# Designing a minibinder against a single-stranded DNA-binding protein

The target is a single-stranded DNA-binding protein from Gammaproteobacteria, of a family that shields exposed DNA during replication and repair.

Target sequence, possibly one domain: MARGINKVIIVGNLGRDPEIRYTQSGDAIANITVATSESWKDRNTGQQQENTEWHRIVLFRRLGELAGEYLRKGSQVYYRRQTKNTKMARSKRARALHHRNCC

Starting 84-residue minibinder: SEDLEKELEDYVAKLKKKGKLYAFGPEKDGDDISFLFIFPSPSNAELFAKLMEEADEEDEDDEEEAIEKFAKAAKKLLKIIKKQ

Here is the predicted structure of the unmutated complex.
Amino acid sequence: MARGINKVIIVGNLGRDPEIRYTQSGDAIANITVATSESWKDRNTGQQQENTEWHRIVLFRRLGELAGEYLRKGSQVYYRRQTKNTKMARSKRARALHHRNCC
Amino acid sequence: SEDLEKELEDYVAKLKKKGKLYAFGPEKDGDDISFLFIFPSPSNAELFAKLMEEADEEDEDDEEEAIEKFAKAAKKLLKIIKKQ
């Protein structure tokens, strides 16, 4: 396992318009679906292959408002989410400067 | 820090003014921190992702380091766009 990667990065296009709702306190919640695609050539048949993955992303408060304001079907985004991991990542970084995979 | 956040916001504002970026933001939800950058066509998201990969070659432990890397990538993107 690598040095404890704690982030998800999605770069792709919306498959449909965002679904927007609001909490009782008025905070925005947006659900978006982002398509990412990869393609390759099958070594056995020579045929072009393609795989599309759909990622459901929930955006809260300010990001939810931005989604409703700017995103539409086909919109292109760069999305990144990470868990705060300062204590574990700091300890692991200090040791891992000298090896590529733990264990 | 607040200085790095302001720097990122300044570069983002310049990209917005040029029509090359619509939105961004950090947003916290519990222990998670999310960033969203919305690009019009053409595909500046892929270029931005490549610039982020270059910035991410070293350690990235916390929100402050992430914001610094976003600011560096946004600055580089702005320079590339201005060279036309």
């Amino acid at each position: 396992m690598a040095r404890g990667i704690n982030k998800v990065i999605i770069v792709g296009n919306l498959g449909r318009d965002p679904e927007i709702r609001y909490t009782q306190s008025g905070d925005a919640i947006a659900n978006i679906t982002v398509a990412t695609s990869e393609s390759w050539k099958d070594r056995n048949t020579g045929q072009q292959q393609e795989n599309t993955e759909w990622h459901r992303i929930v955006l809260f408060r300010r990001l939810g408002e931005l989604a409703g304001e700017y995103l539409r079907k086909g919109s292109q985004v760069y999305y990144r989410r990470q868990t705060k991991n300062t204590k574990m990542a700091r300890s692991k970084r200090a040791r891992a400067l000298h090896h590529r995979n733990c264990c | 820090s607040e200085d790095l956040e302001k720097e990122l916001e300044d570069y983002v504002a310049k990209l917005k003014k040029k029509g090359k970026l619509y939105a961004f933001g950090p947003e916290k939800d519990g222990d998670d921190i999310s960033f969203l950058f919305i690009f019009p066509s053409p595909s500046n998201a892929e270029l931005f992702a490549k610039l982020m990969e270059e910035a991410d070659e070293e350690d990235e432990d916390d929100e402050e380091e992430a914001i610094e890397k976003f600011a560096k990538a946004a600055k580089k993107l702005l320079k590339i766009i201005k060279k036309q």

The site centers on the target strand from Q76 to Q82, which pairs with the binder's second strand. Nearby lie the target's hydrophobic L63, L66, Y70 and L71 and its basic K7, R61 and K84.

All structures here are modeled, so read every effect on binding as a prediction, not a measurement. Each trial makes substitutions in the best design so far and is compared with it.

## The paired strands

Trial 1. Binder F35 shares a backbone hydrogen bond with target R80, and binder L36 rests against target L63, V77 and Y79. Would F35Y with L36F be a gain or a loss for binding?

Prediction: A large loss. No reliable complex emerges. A ring at 36 may crowd the interface, though either substitution could be responsible.

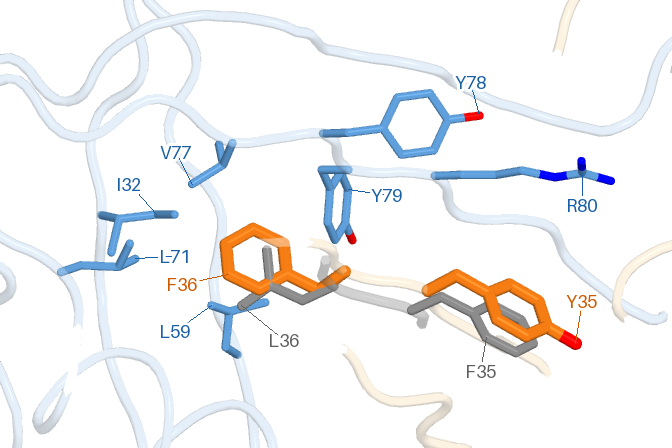
F35Y and L36F near target V77, Y79 and R80, with old side chains gray, new ones orange and target residues blue. Here and below, any dashes link polar atoms that lie close in one sampled model; the text follows the consensus of the predictions, so the two can differ.

Trial 2. Binder I33 pairs with the backbone of target Q82, and binder S34 hydrogen-bonds to target Y79. Is the I33V, S34T variant predicted to be the better binder?

Prediction: Yes, predicted better, and both are kept. V33 retains the pairing and reaches target K84, while T34 loses the hydrogen bond but lies against target L63 and Y79. Threonine favors strands and adds a methyl group, which may help, though its share is unknown.

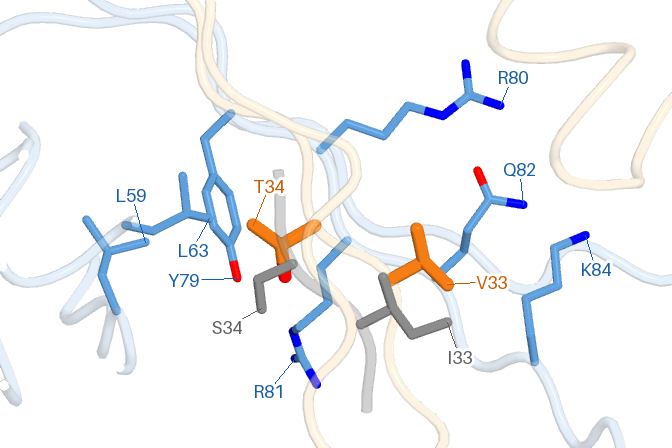
I33V and S34T beside target L63, Y79, Q82 and K84.

Trial 3. Binder G25 grazes target L63, while binder F39 pairs with target Q76 and contacts V77 and Y78. Can G25S with F39M be regarded as beneficial?

Prediction: No, strongly detrimental. The binder's placement becomes uncertain. Losing the ring may loosen the end of the strand, or serine may not fit where glycine does.

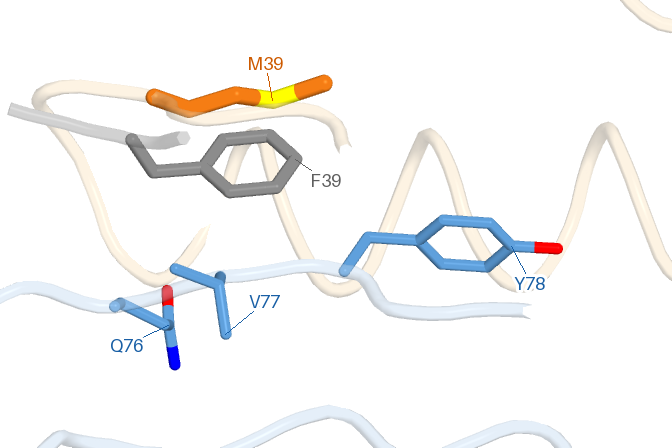
F39M beside target Q76, V77 and Y78.

## Interface edges and the central strand

Trial 4. Binder N44 and D62 only brush target Q76 and K84, respectively. In which direction does N44V with D62N push binding?

Prediction: Sharply downward. V44 makes no lasting contact, and N62 skims target Q82. Such faint contacts do not explain the drop, although removing a negative charge near a basic surface could contribute.

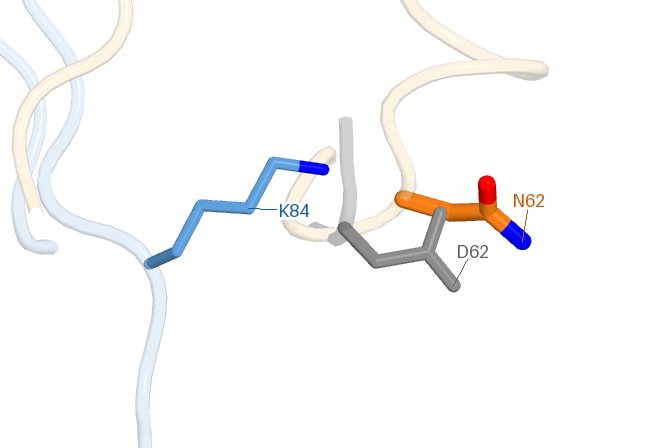
D62N near target K84.

Trial 5. Binder D31 bonds to the backbone of target K84 and touches N85, while binder D59 grazes target R3. Would D31E with D59Q be a gain or a loss?

Prediction: A loss. E31 keeps those contacts, and Q59 adds hydrogen bonds to the backbone of target R3 and G4. Extra contacts evidently need not help, and the lost charge is one possible cost.

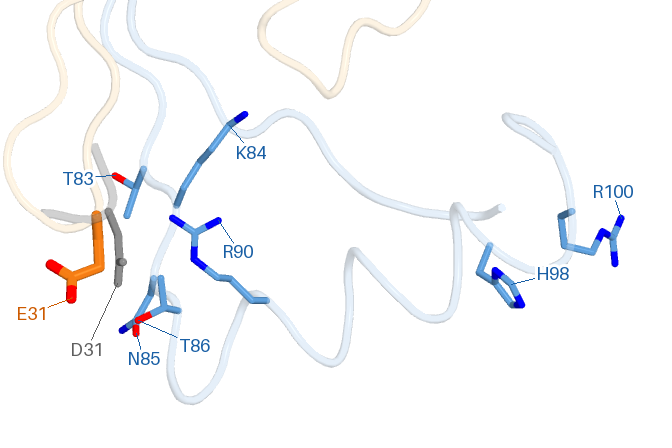
D31E near target K84 and N85.

Trial 6. Binder L36 sits against target V77 and Y79, and binder F48 against target Y78. Is the L36R, F48Q variant predicted to be the better binder?

Prediction: No, predicted far worse, with no dependable bound arrangement. Both substitutions put polar groups into hydrophobic contacts, where shedding water is probably costly.

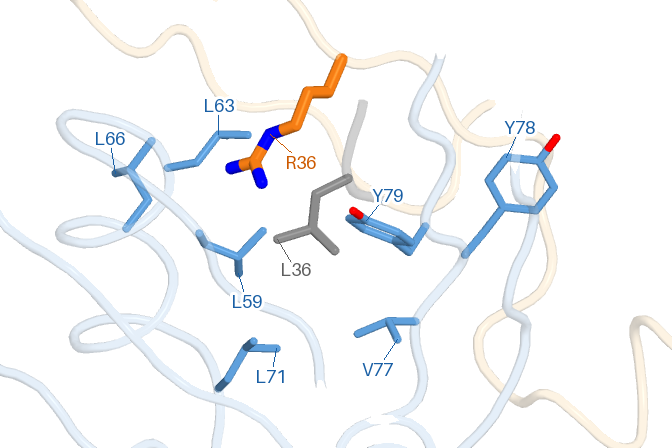
L36R, overlaid on the earlier design's pose, among target L63, V77 and Y79.

Trial 7. Binder D31 bonds to the backbone of target K84, and binder I38 leans on target L71. Can D31G with I38L be regarded as beneficial?

Prediction: No, strongly detrimental. The model finds no convincing fit. Glycine may loosen the loop, and leucine favors strands less than isoleucine does, but the effects cannot be separated.

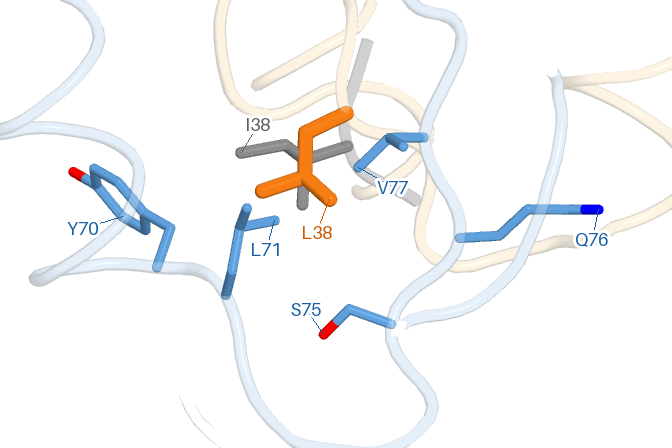
I38L near target Y70, L71 and V77.

Trial 8. Binder G30 has no persistent target contact, whereas binder F39 lies along target Q76 to Y78. In which direction does G30E with F39L push binding?

Prediction: Sharply downward, leaving the complex poorly defined. Like methionine, leucine may be an inadequate replacement for the ring, though the loop may also need its glycine.

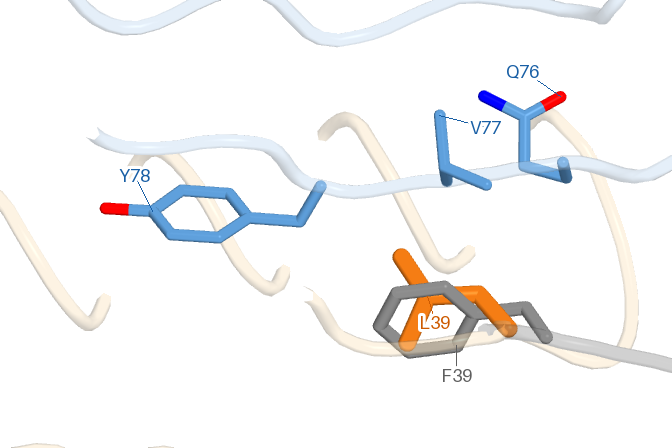
F39L beside target Q76, V77 and Y78.

## The helices and the region around target R80

Trial 9. Binder P42 lightly touches target Q76, and binder A66 just reaches target R80 and Q82. Would P42A with A66E be a gain or a loss?

Prediction: A gain, and both carry forward. A42 remains marginal, while E66 contacts target Q82 and forms a salt bridge with target R80, as does binder D56. Charge pairing is the likeliest reason, although P42A may contribute.

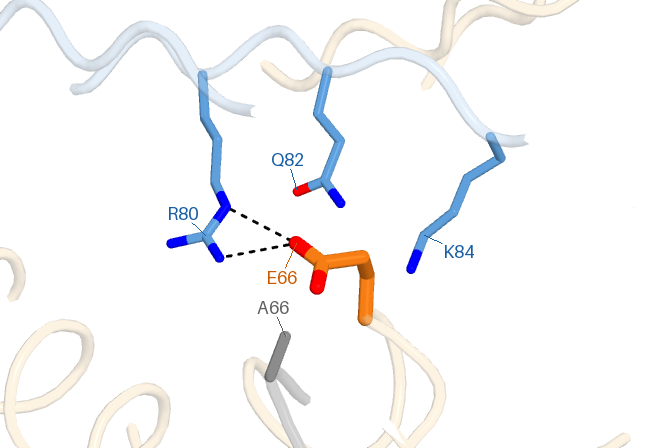
A66E near target R80, Q82 and K84.

Trial 10. Binder F70 rests against target R80. Is the F70H variant predicted to be the better binder?

Prediction: Yes, predicted better, so H70 stays. It keeps that contact, and binder M52 now meets target R80 too, although hydrogen bonds to target T83 and K84 and a salt bridge to K7 disappear. A smaller, more polar ring may suit these charged surroundings.

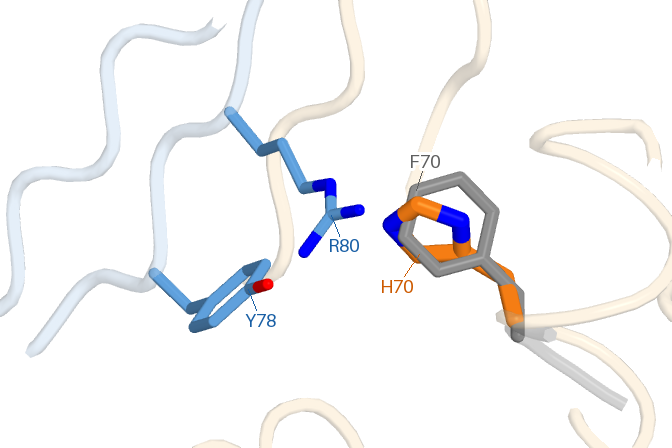
F70H beside target Y78 and R80.

Trial 11. Binder Y22 skims target Y70, and binder E65 has no regular target contact. Can Y22L with E65A be regarded as beneficial?

Prediction: No, it is inconsequential, and neither is kept. L22 still skims the same tyrosine and A65 stays clear, suggesting that both positions are peripheral.

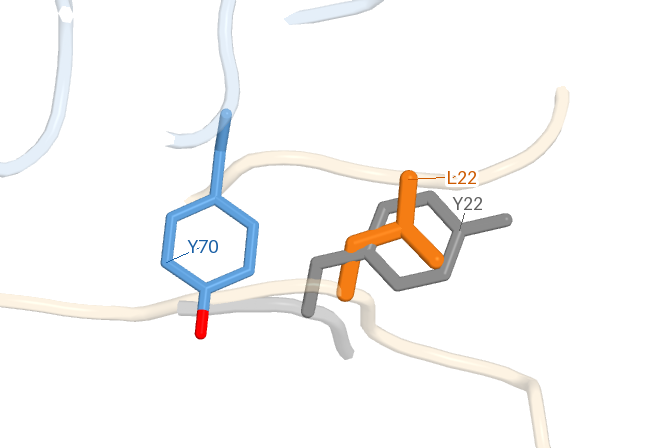
Y22L near target Y70.

## Contacts around target Q76 and Y78

Trial 12. Binder F37 and F39 pair with the backbones of target Y78 and Q76, respectively, and both touch Y78. In which direction does F37Y with F39P push binding?

Prediction: Sharply downward. Y37 preserves its contacts, but P39 loses the backbone bond. Proline lacks an amide hydrogen and disrupts strands, making it the likelier cause.

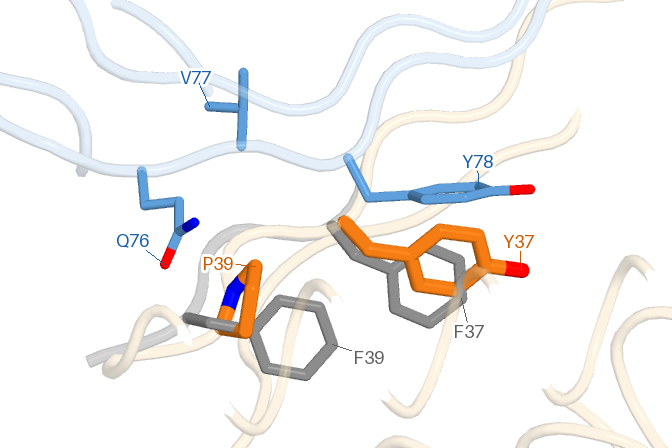
F37Y and F39P along target Q76, V77 and Y78.

Trial 13. Binder A45 nestles against target Q76. Would A45K be a gain or a loss?

Prediction: A large loss. K45 has no stable target contact, and binder A23 and A49 lose touch with target Y70 and Y78, respectively. The long, charged side chain probably does not fit and shifts the binder.

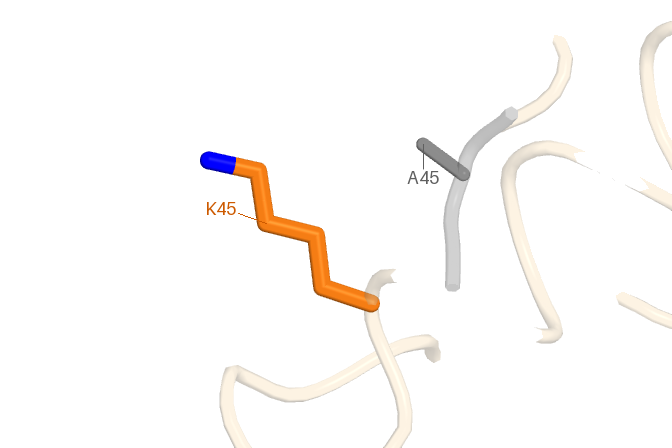
A45K, with the old binder overlaid on the new pose and no target residue close enough to draw.

## The strands near target R81 and V77

Trial 14. Binder P26 makes a backbone hydrogen bond to target R62, and binder D29 brushes target R61. Is the P26F, D29E variant predicted to be the better binder?

Prediction: Yes, predicted better, and both are adopted. F26 only grazes target R62 and L63, while E29 forms a salt bridge with target R81. Glutamate's longer reach plausibly helps, though it is not tested alone.

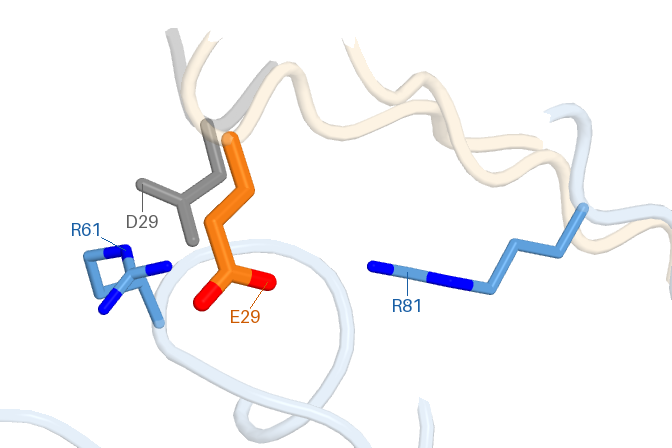
D29E near target R61 and R81.

Trial 15. Binder D32 forms a salt bridge with target R81, while binder T34 hydrogen-bonds to that arginine and touches target L63 and Y79. Can D32T with T34Q be regarded as beneficial?

Prediction: No, it is inconsequential, and neither is retained. T32 hydrogen-bonds to target T83, and Q34 to target Y79 and the V58 backbone. These bonds may simply offset those lost.

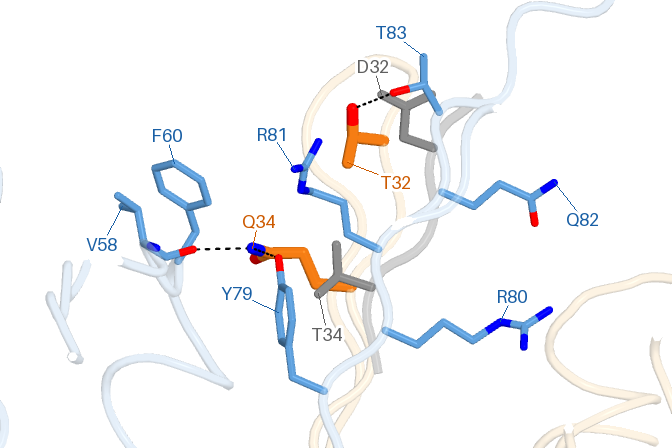
D32T and T34Q near target V58, Y79, R81 and T83.

Trial 16. Binder L36 lies against target V77. In which direction does L36N push binding?

Prediction: Downward. N36 is near target L59, L63, L66, L71 and V77 but fits closely against none. This hydrophobic patch seems to prefer a medium-sized nonpolar side chain, consistent with the phenylalanine and arginine variants.

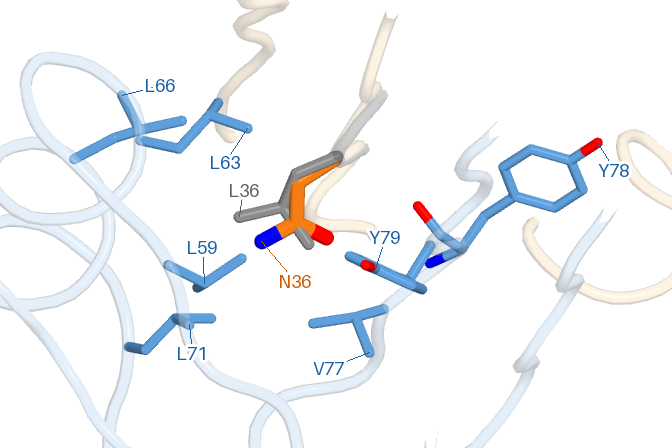
L36N among target L59, L63, L66, L71 and V77.

## What this target wants from a binder

The best design overall comes from trial 14 and carries P26F, D29E, I33V, S34T, P42A, A66E and F70H. It is predicted to bind far better than the start, with a confidently modeled interface.

Final sequence: SEDLEKELEDYVAKLKKKGKLYAFGFEKEGDDVTFLFIFPSASNAELFAKLMEEADEEDEDDEEEEIEKHAKAAKKLLKIIKKQ

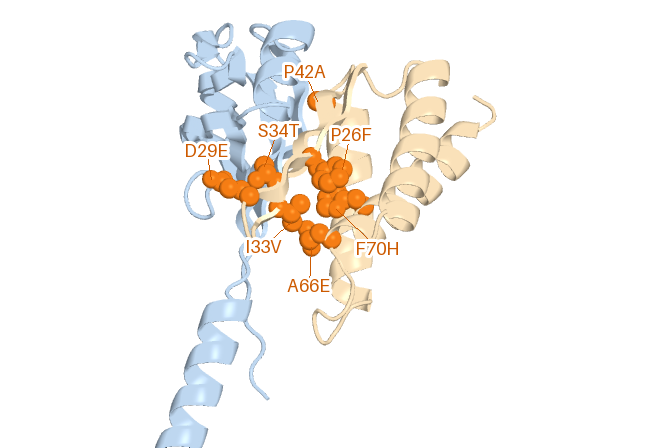
The final complex, with the target pale blue, the binder pale orange and side chains that differ from the start as orange spheres.

The predictions favor an unbroken strand in which binder V33, F35, F37 and F39 pair with target Q82, R80, Y78 and Q76. They favor nonpolar side chains beside that pairing: binder L36 on target V77, binder I38 on the target's L66, Y70 and L71, and binder F48 on target Y78. Binder position 34 accommodates threonine or, alongside D32T, glutamine.

Around this core, the modeled interface favors acidic groups, with binder E29 and D32 facing target R81 and binder D56 and E66 facing target R80. Histidine is preferred to phenylalanine at binder position 70.

The predictions argue against polar or bulky residues at binder position 36 and lysine in place of the small A45. Replacing F39 also looks risky, although every such variant carries a second substitution.